Scientist: The target is a DUF2808 domain-containing protein from Leptolyngbyaceae, or possibly one domain of it. Which surface does our 69-residue minibinder cover?

Target: MRRTALAGTIATLTVLSLPVITHSQGLTIFSGVPAEKQLSSRVDFGGNPSAFDRYRLRIDKKKMKLAAAQFVIDYPDYFDGKLDPKNVELYVNGKKVALQEVKWDEENFFIELFPQEPVPAGSSVEIMLSNVKNPRNNGMYYFNCRVLTPGDAPLLRDIGTWIIEIS

Starting binder: SEREEELLESLRDILEDFAYIARRLEIVRKAEEQGEDPELVEQNFAYFRERRAMNEARFRRFLARVAAQ

Predicted complex (target, then binder):
């Protein structure tokens, strides 16, 4: 396992001998999510266990390399928080856009967003989850983002990961 | 009844997810036949097969719930 991962990640600069380049900022980035895969997020009301909160899950425009017809967010099975699909909003370049559907599959730990129109490549994106009940336990919760591109036969593409800290 | 409505909605969601997964897997197979990036194809197969396994477990839990009442 490590030999295969090391071979792959060596080519991607697991030469952590570049501490000068990555030094000082984002030490938590190296604990589980590579810096190039980490997406920006904000937890508006403190991230306190069992409290109601609001998550702002952001995708920088440079990470939106292709248009997105659908967003898929999967989260860990130990996230026992609660959300309501009616409280999910999508902002594209700072403007709220219409969603055809939002599905929350609590038993399979994923959220799907279906915009009425595909989100253009190069857009700045924020997915806002309002009135979320935080999980009971302190910890890091990794929300993975994938998109389906528009077209007849789209494939799912990994965009990156948000780290939601509850403490 | 309220219980019956909840069970029917849960079953509908489970069946819709199986149908969606089957459509996605078919699309991935076509992409493989058309020579799309093998690494991307493999990642998609892995993702949707895992989704299917999770939904199968969900369906088994649903059936156990129905059988208990």
């Amino acid at each position: 396992m490590r030999r295969t991962a090391l071979a792959g990640t060596i080519a991607t600069l697991t030469v952590l001998s570049l501490p000068v380049i990555t030094h000082s900022q984002g030490l938590t980035i190296f604990s589980g999510v590579p810096a190039e895969k980490q997406l920006s997020s904000r937890v508006d009301f403190g991230g306190n266990p069992s409290a109601f909160d609001r998550y702002r899950l952001r995708i920088d425009k440079k990470k939106m390399k292709l248009a997105a017809a659908q967003f898929v967010i999967d989260y860990p099975d130990y996230f026992d928080g609660k959300l309501d699909p009616k409280n999910v909003e999508l902002y594209v370049n700072g403007k709220k856009v219409a969603l055809q559907e939002v599905k929350w599959d609590e038993e399979n730990f994923f959220i799907e967003l279906f915009p009425q129109e595909p989100v253009p490549a190069g857009s700045s994106v924020e997915i806002m989850l309002s009135n979320v009940k935080n999980p009971r336990n302190n910890g890091m919760y990794y929300f993975n983002c994938r998109v389906l591109t528009p077209g007849d036969a789209p494939l799912l593409r990994d965009i990156g990961t948000w780290i939601i800290e509850i403490s | 009844s309220e219980r019956e409505e909840e069970l029917l909605e849960s079953l509908r969601d489970i069946l819709e997810d199986f149908a969606y997964i089957a459509r996605r897997l078919e699309i991935v197979r076509k992409a493989e036949e058309q020579g799309e990036d093998p690494e991307l194809v493999e990642q998609n197969f892995a993702y949707f097969r895992e989704r299917r396994a999770m939904n199968e477990a969900r369906f088994r839990r649903f059936l156990a719930r129905v059988a208990a009442q």

Colleague: Two binder helices lie across several strands and adjoining loops. One target loop carries the acidic Glu107, and another the nonpolar Pro154, Leu155 and Leu156. Nothing here is measured: all structures and effects come from computational prediction.

Scientist: What does mutating the binder's loop residue glutamate 36 to methionine do?

Colleague: It is predicted to be neutral. Either side chain rests against the target's Leu155, so a greasier one adds no new partner. The starting design remains the baseline, the best so far.

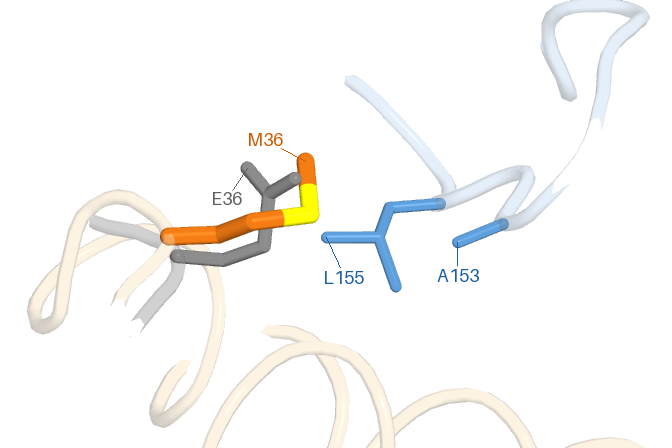
Glutamate 36 to methionine near Ala153 and Leu155, with the old side chain gray, the new one orange and target residues blue. These views use one predicted model apiece and draw its polar contacts as dashes; a bond that most other predictions lack is treated as absent in the text.

Scientist: And arginine 58 to histidine, in helix 2?

Colleague: That is predicted to be beneficial, and becomes the baseline. Arginine formed salt bridges with the target's Asp105 and Glu107; histidine gives them up but still lies against Glu107. The binder's Arg61 gains a hydrogen bond to the Glu107 backbone, so the compact ring may let this loop settle better.

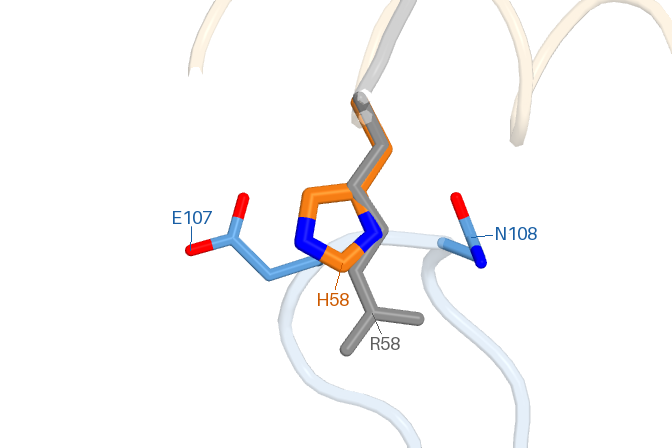
Arginine 58 to histidine beside the target's Glu107 and Asn108.

Scientist: What about tyrosine 47 to phenylalanine, in the same helix?

Colleague: We expect a weaker binder, so tyrosine stays. Both rings contact the target's Arg146 and Leu156, which leaves the loss unexplained. The missing hydroxyl may matter with the target's Asp74 nearby, though the baseline shows no hydrogen bond there.

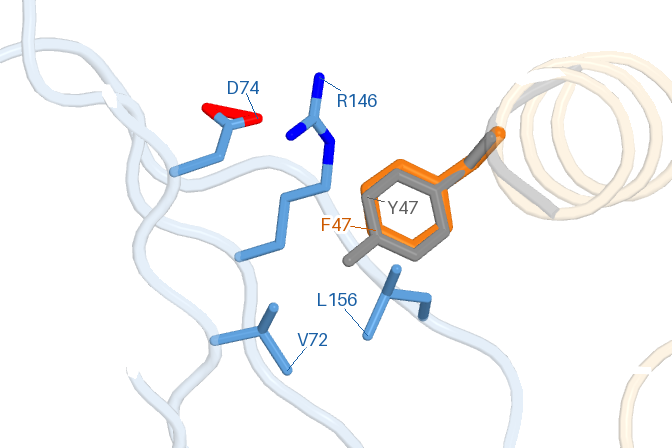
Tyrosine 47 to phenylalanine among the target's Val72, Asp74, Arg146 and Leu156.

Scientist: How does valine 28 to isoleucine fare in helix 1?

Colleague: It is predicted to be harmless, with no gain. Valine only grazes the target's Leu155, and so does the larger isoleucine. Valine stays.

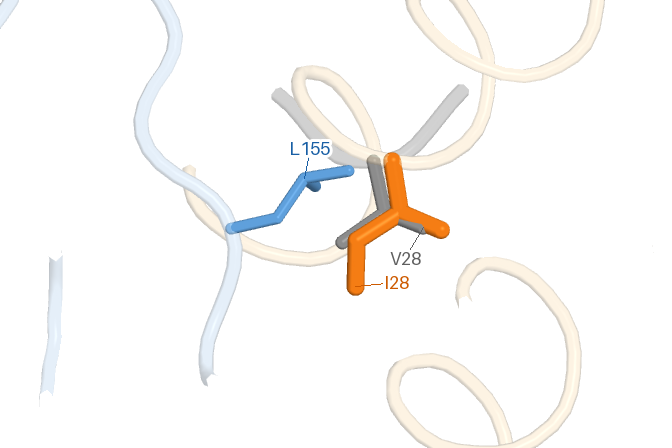
Valine 28 to isoleucine near the target's Leu155.

Scientist: What happens with histidine 58 to alanine?

Colleague: The mutation is predicted to diminish binding. Alanine hardly reaches the target's Glu107, the binder shifts, and its Glu36 loses touch with the target's Leu155. Position 58 seems to need enough bulk to lean on Glu107, so histidine stays.

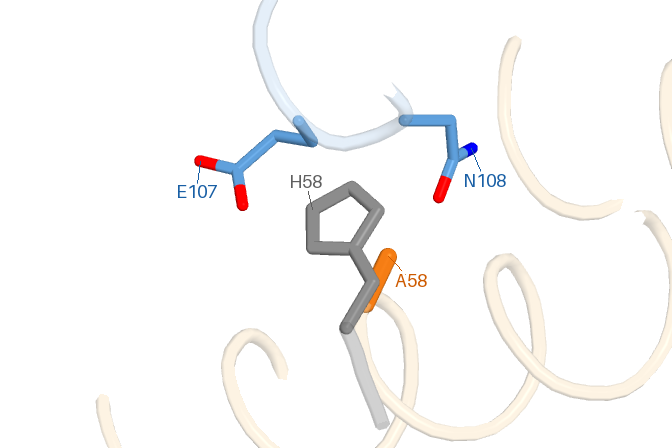
Histidine 58 to alanine beside the target's Glu107 and Asn108.

Scientist: And arginine 24 to tryptophan, in helix 1?

Colleague: That is predicted to be strongly deleterious, and arginine stays. It donates a hydrogen bond to the backbone of the target's Pro154. Tryptophan lies against Pro154 and Leu148 but loses that bond. The binder moves, separating its Ile27 from the target's Ala153 and its Glu36 from Leu155. The rigid ring probably cannot replace a flexible donor that holds this loop in place.

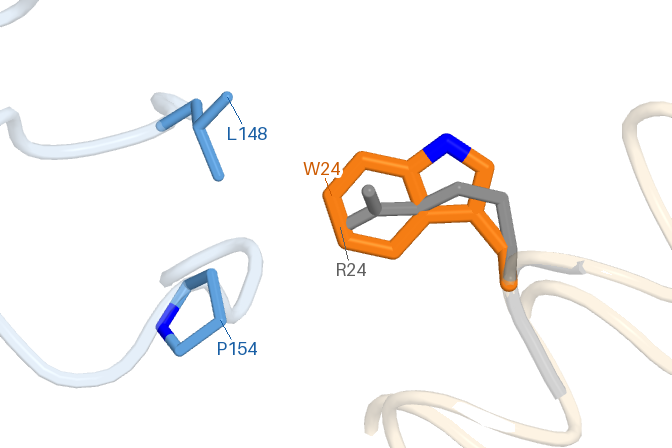
Arginine 24 to tryptophan beside the target's Leu148 and Pro154.

Scientist: Further along that helix, what of arginine 29 to alanine?

Colleague: The prediction is neutral, although the binder repositions. Neither residue has a lasting contact with the target, and the baseline stands.

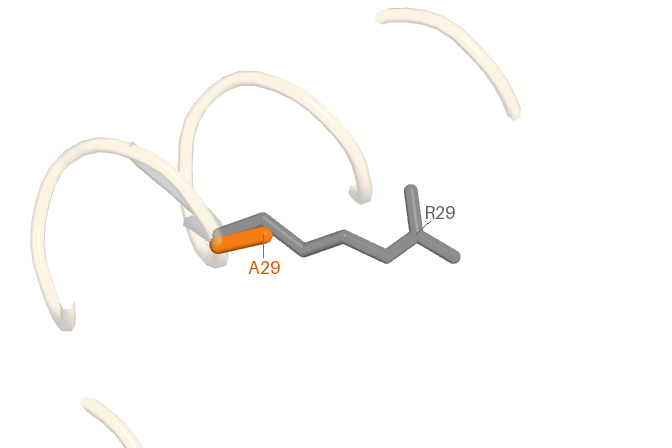
Arginine 29 to alanine, with no target residue close enough to draw.

Scientist: What does leucine 40 to valine do in helix 2?

Colleague: It is predicted to leave binding about the same, so leucine stays. Valine still meets the target's Leu155 and Arg157. As the binder shifts, its Glu36 forms a salt bridge with Arg157, while its Gln43 and Tyr47 reach the target's Asp158 and Val72, respectively. Extra contacts need not mean a better design.

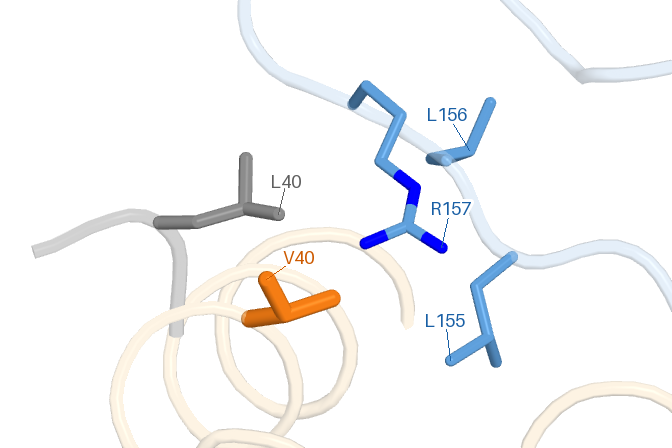
Leucine 40 to valine beside the target's Leu155, Leu156 and Arg157.

Scientist: And methionine 54 to lysine, also in helix 2?

Colleague: This is predicted to boost binding, and joins the baseline. Methionine sat against the target's Asn108 and Phe109, which lysine only brushes. However, the binder's Tyr47 now contacts the target's Asp74 and hydrogen-bonds to it. That may contribute, as may a positive charge near the acidic loop.

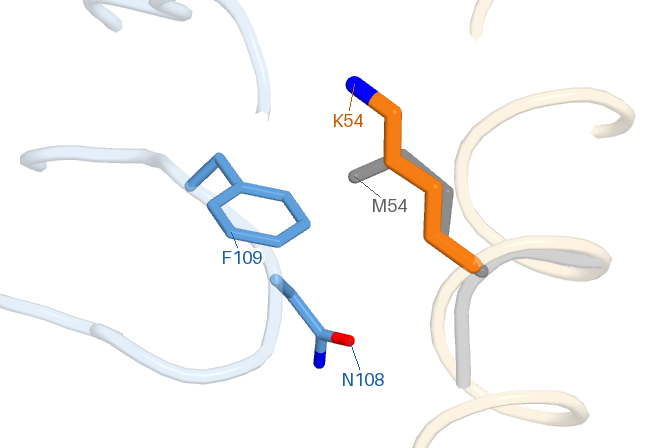
Methionine 54 to lysine beside the target's Asn108 and Phe109.

Scientist: How about phenylalanine 59 to tyrosine, in that helix?

Colleague: It is predicted to be neutral and is not kept. Neither ring consistently touches the target, so the added hydroxyl finds no partner there.

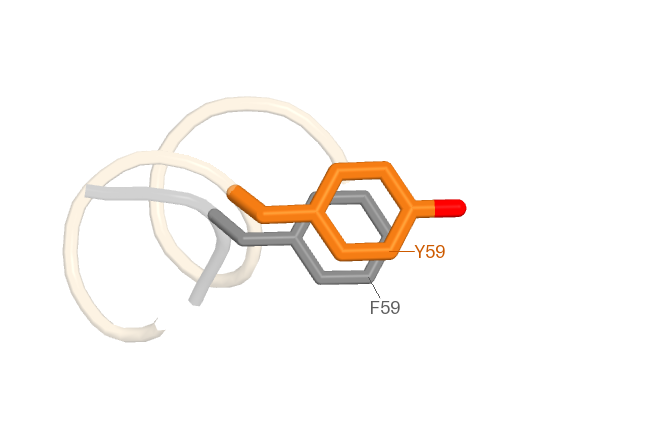
Phenylalanine 59 to tyrosine, with no target residue close enough to draw.

Scientist: What follows from lysine 54 to glutamate?

Colleague: It is predicted to be harmful, so lysine stays. Glutamate skims the target's Asn108 and no longer reaches Phe109. The binder shifts, and its Tyr47 loses the target's Asp74, hydrogen bond included. Repulsion from the acidic loop would fit lysine doing better than both methionine and glutamate.

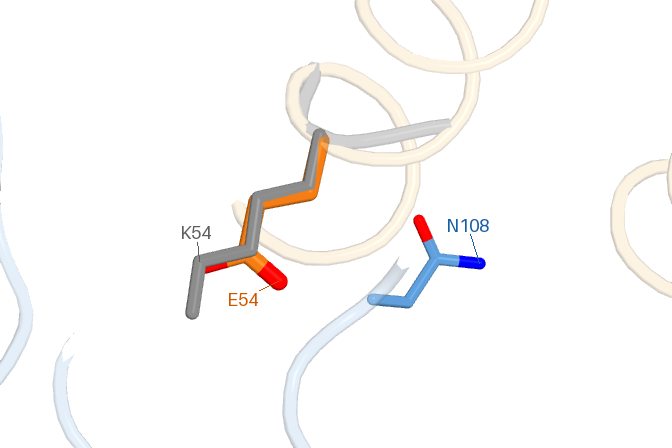
Lysine 54 to glutamate near the target's Asn108.

Scientist: And aspartate 17 to glutamate, in helix 1?

Colleague: We expect a stronger binder, and it becomes the baseline. Aspartate sat near the target's like-charged Asp105, and its starting salt bridge to the target's Lys103 had lapsed. Glutamate remains near Asp105, but restores that bridge and lies against the target's Phe110. The charge is unchanged, so the extra reach probably explains the gain.

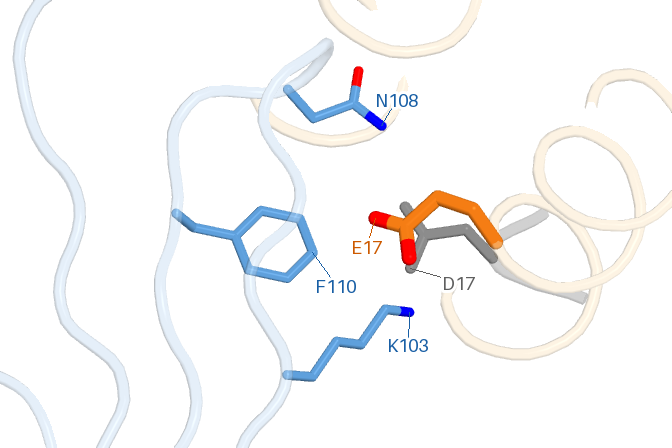
Aspartate 17 to glutamate near the target's Lys103, Asn108 and Phe110.

Scientist: What about phenylalanine 48 to arginine, in helix 2?

Colleague: The predicted effect is deleterious, even though the binder's Arg51 is no longer close to the target's like-charged Lys103. Both side chains touch the target's Leu156, but an aromatic ring presumably covers leucine better than a charged group does. Phenylalanine stays.

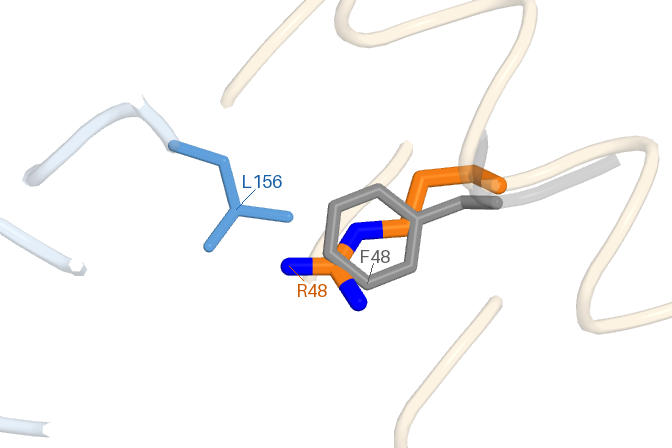
Phenylalanine 48 to arginine beside the target's Leu156.

Scientist: How does leucine 15 to glutamate do in helix 1?

Colleague: It is predicted to be harmless, but no better than the baseline. Neither residue engages the target steadily, which probably explains the tolerance for charge.

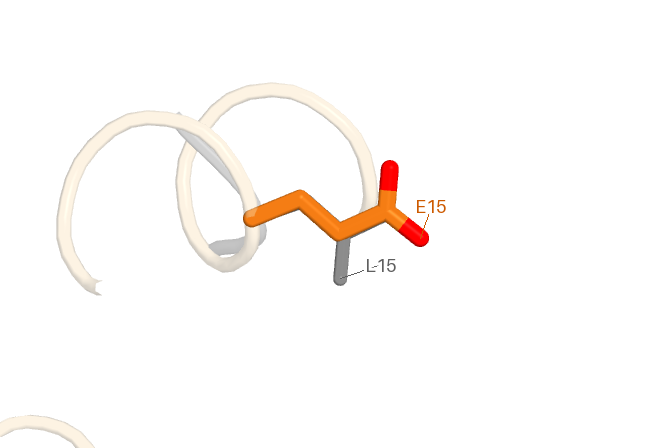
Leucine 15 to glutamate, with no target residue close enough to draw.

Scientist: And leucine 40 to alanine?

Colleague: That design is predicted to be neutral and is set aside. Leucine rests on the target's Leu155, whereas alanine only grazes Leu155 and Arg157. The binder's Glu36 loses Leu155, but its Asp37 gains a salt bridge to Arg157, perhaps compensating.

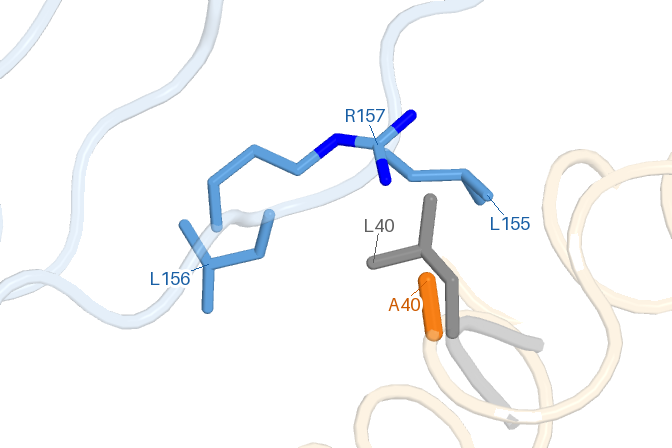
Leucine 40 to alanine beside the target's Leu155, Leu156 and Arg157.

Scientist: What of leucine 40 to methionine?

Colleague: Predicted binding is essentially unchanged, so leucine stays. Methionine keeps the target's Leu155 and reaches Arg157, while the binder's Glu36 loses Leu155. Side-chain size seems to matter little here.

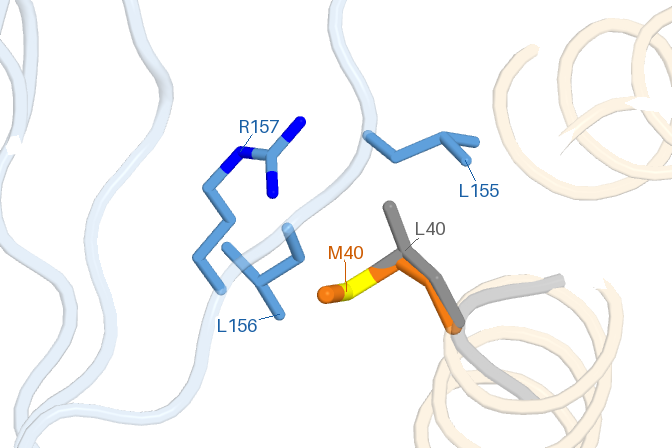
Leucine 40 to methionine beside the target's Leu155, Leu156 and Arg157.

Scientist: And tyrosine 20 to arginine, in helix 1?

Colleague: It is predicted to be neutral, and tyrosine remains. In this baseline the ring only brushes the target's Gln70, Glu112 and Leu148, so there may be little to lose. Arginine sits near the target's positive Lys103 without evident cost.

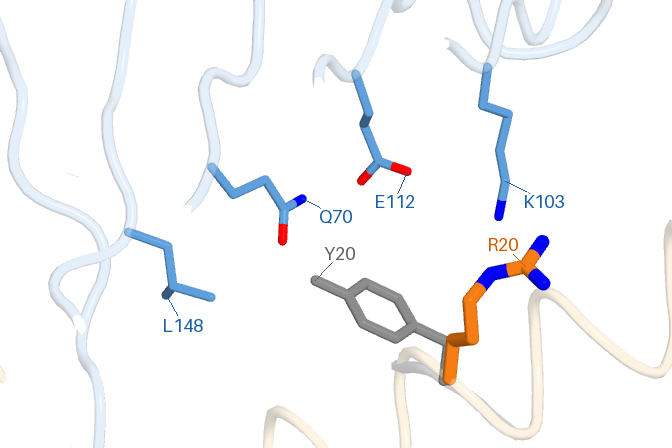
Tyrosine 20 to arginine among the target's Gln70, Lys103, Glu112 and Leu148.

Scientist: What does glutamate 36 to valine do?

Colleague: The mutation is predicted to be harmless, without being helpful. Glutamate lies against the target's Leu155, which the shorter valine scarcely reaches. The baseline holds.

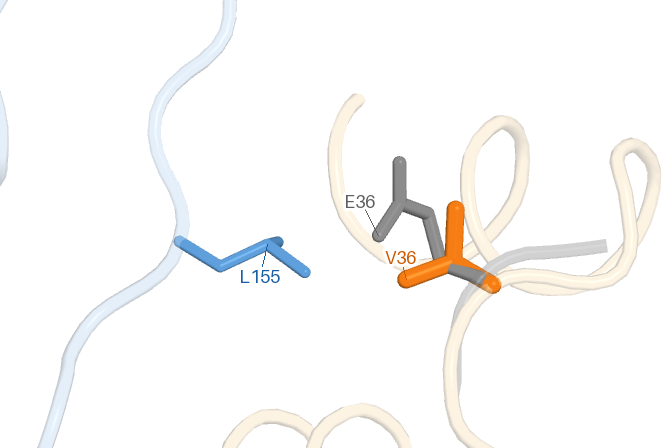
Glutamate 36 to valine near the target's Leu155.

Scientist: And glutamate 36 to serine?

Colleague: Its predicted effect is neutral too, so glutamate stays. The small, polar serine makes only glancing contact with the target's Leu155. Together with methionine and valine, it suggests that neither charge nor size matters much here.

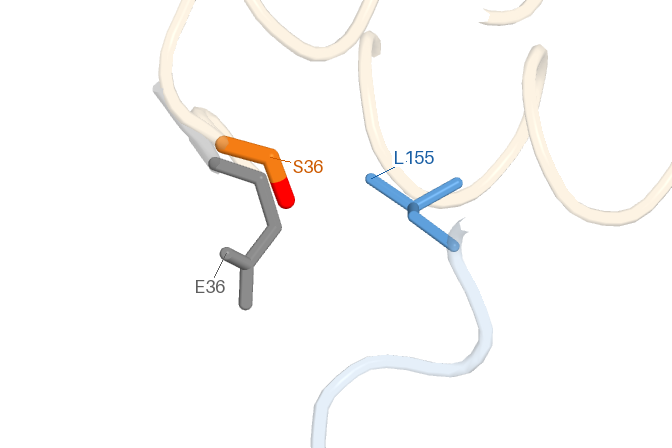
Glutamate 36 to serine near the target's Leu155.

Scientist: Which design comes out best overall?

Colleague: The one carrying arginine 58 to histidine, methionine 54 to lysine and aspartate 17 to glutamate. It is expected to be a much stronger binder than the starting design, and its interface is confidently predicted.

Final binder: SEREEELLESLRDILEEFAYIARRLEIVRKAEEQGEDPELVEQNFAYFRERRAKNEAHFRRFLARVAAQ

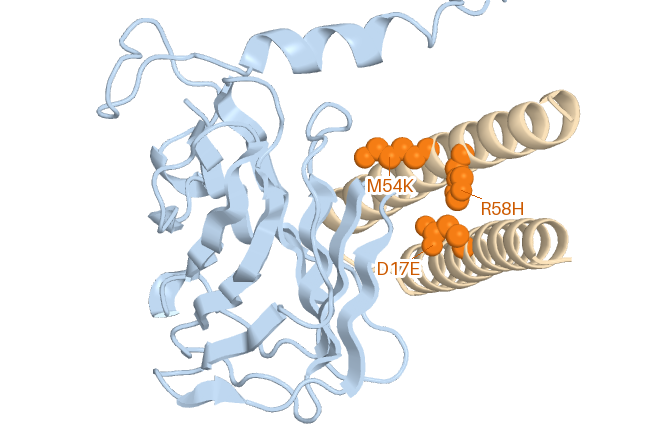
The final complex, with the target pale blue, the binder pale orange and the side chains that differ from the start as orange spheres.

Scientist: So what does this target want from a binder?

Colleague: Around the target's nonpolar loop, the predictions favor the binder's Arg24 donating a hydrogen bond to the Pro154 backbone, a nonpolar ring at 48 against Leu156, and tyrosine at 47, whose ring meets Arg146 and Leu156 while its hydroxyl can reach Asp74. On the other side, they favor glutamate at 17, long enough for the target's Lys103 and Phe110, lysine at 54 near the acidic loop, and histidine at 58 against Glu107.

The binder's Asn44, Arg51, Asn55 and Arg61 also make polar contacts, with the target's Leu156 backbone, Glu112, Asn108 and Glu107 respectively, though no mutation tests them. Binder positions 15, 20, 28, 29, 36, 40 and 59 tolerate the substitutions tried without gaining from them. The predictions argue against removing the hydroxyl at 47, putting arginine at 48, an acid at 54 or alanine at 58, and above all against tryptophan at 24.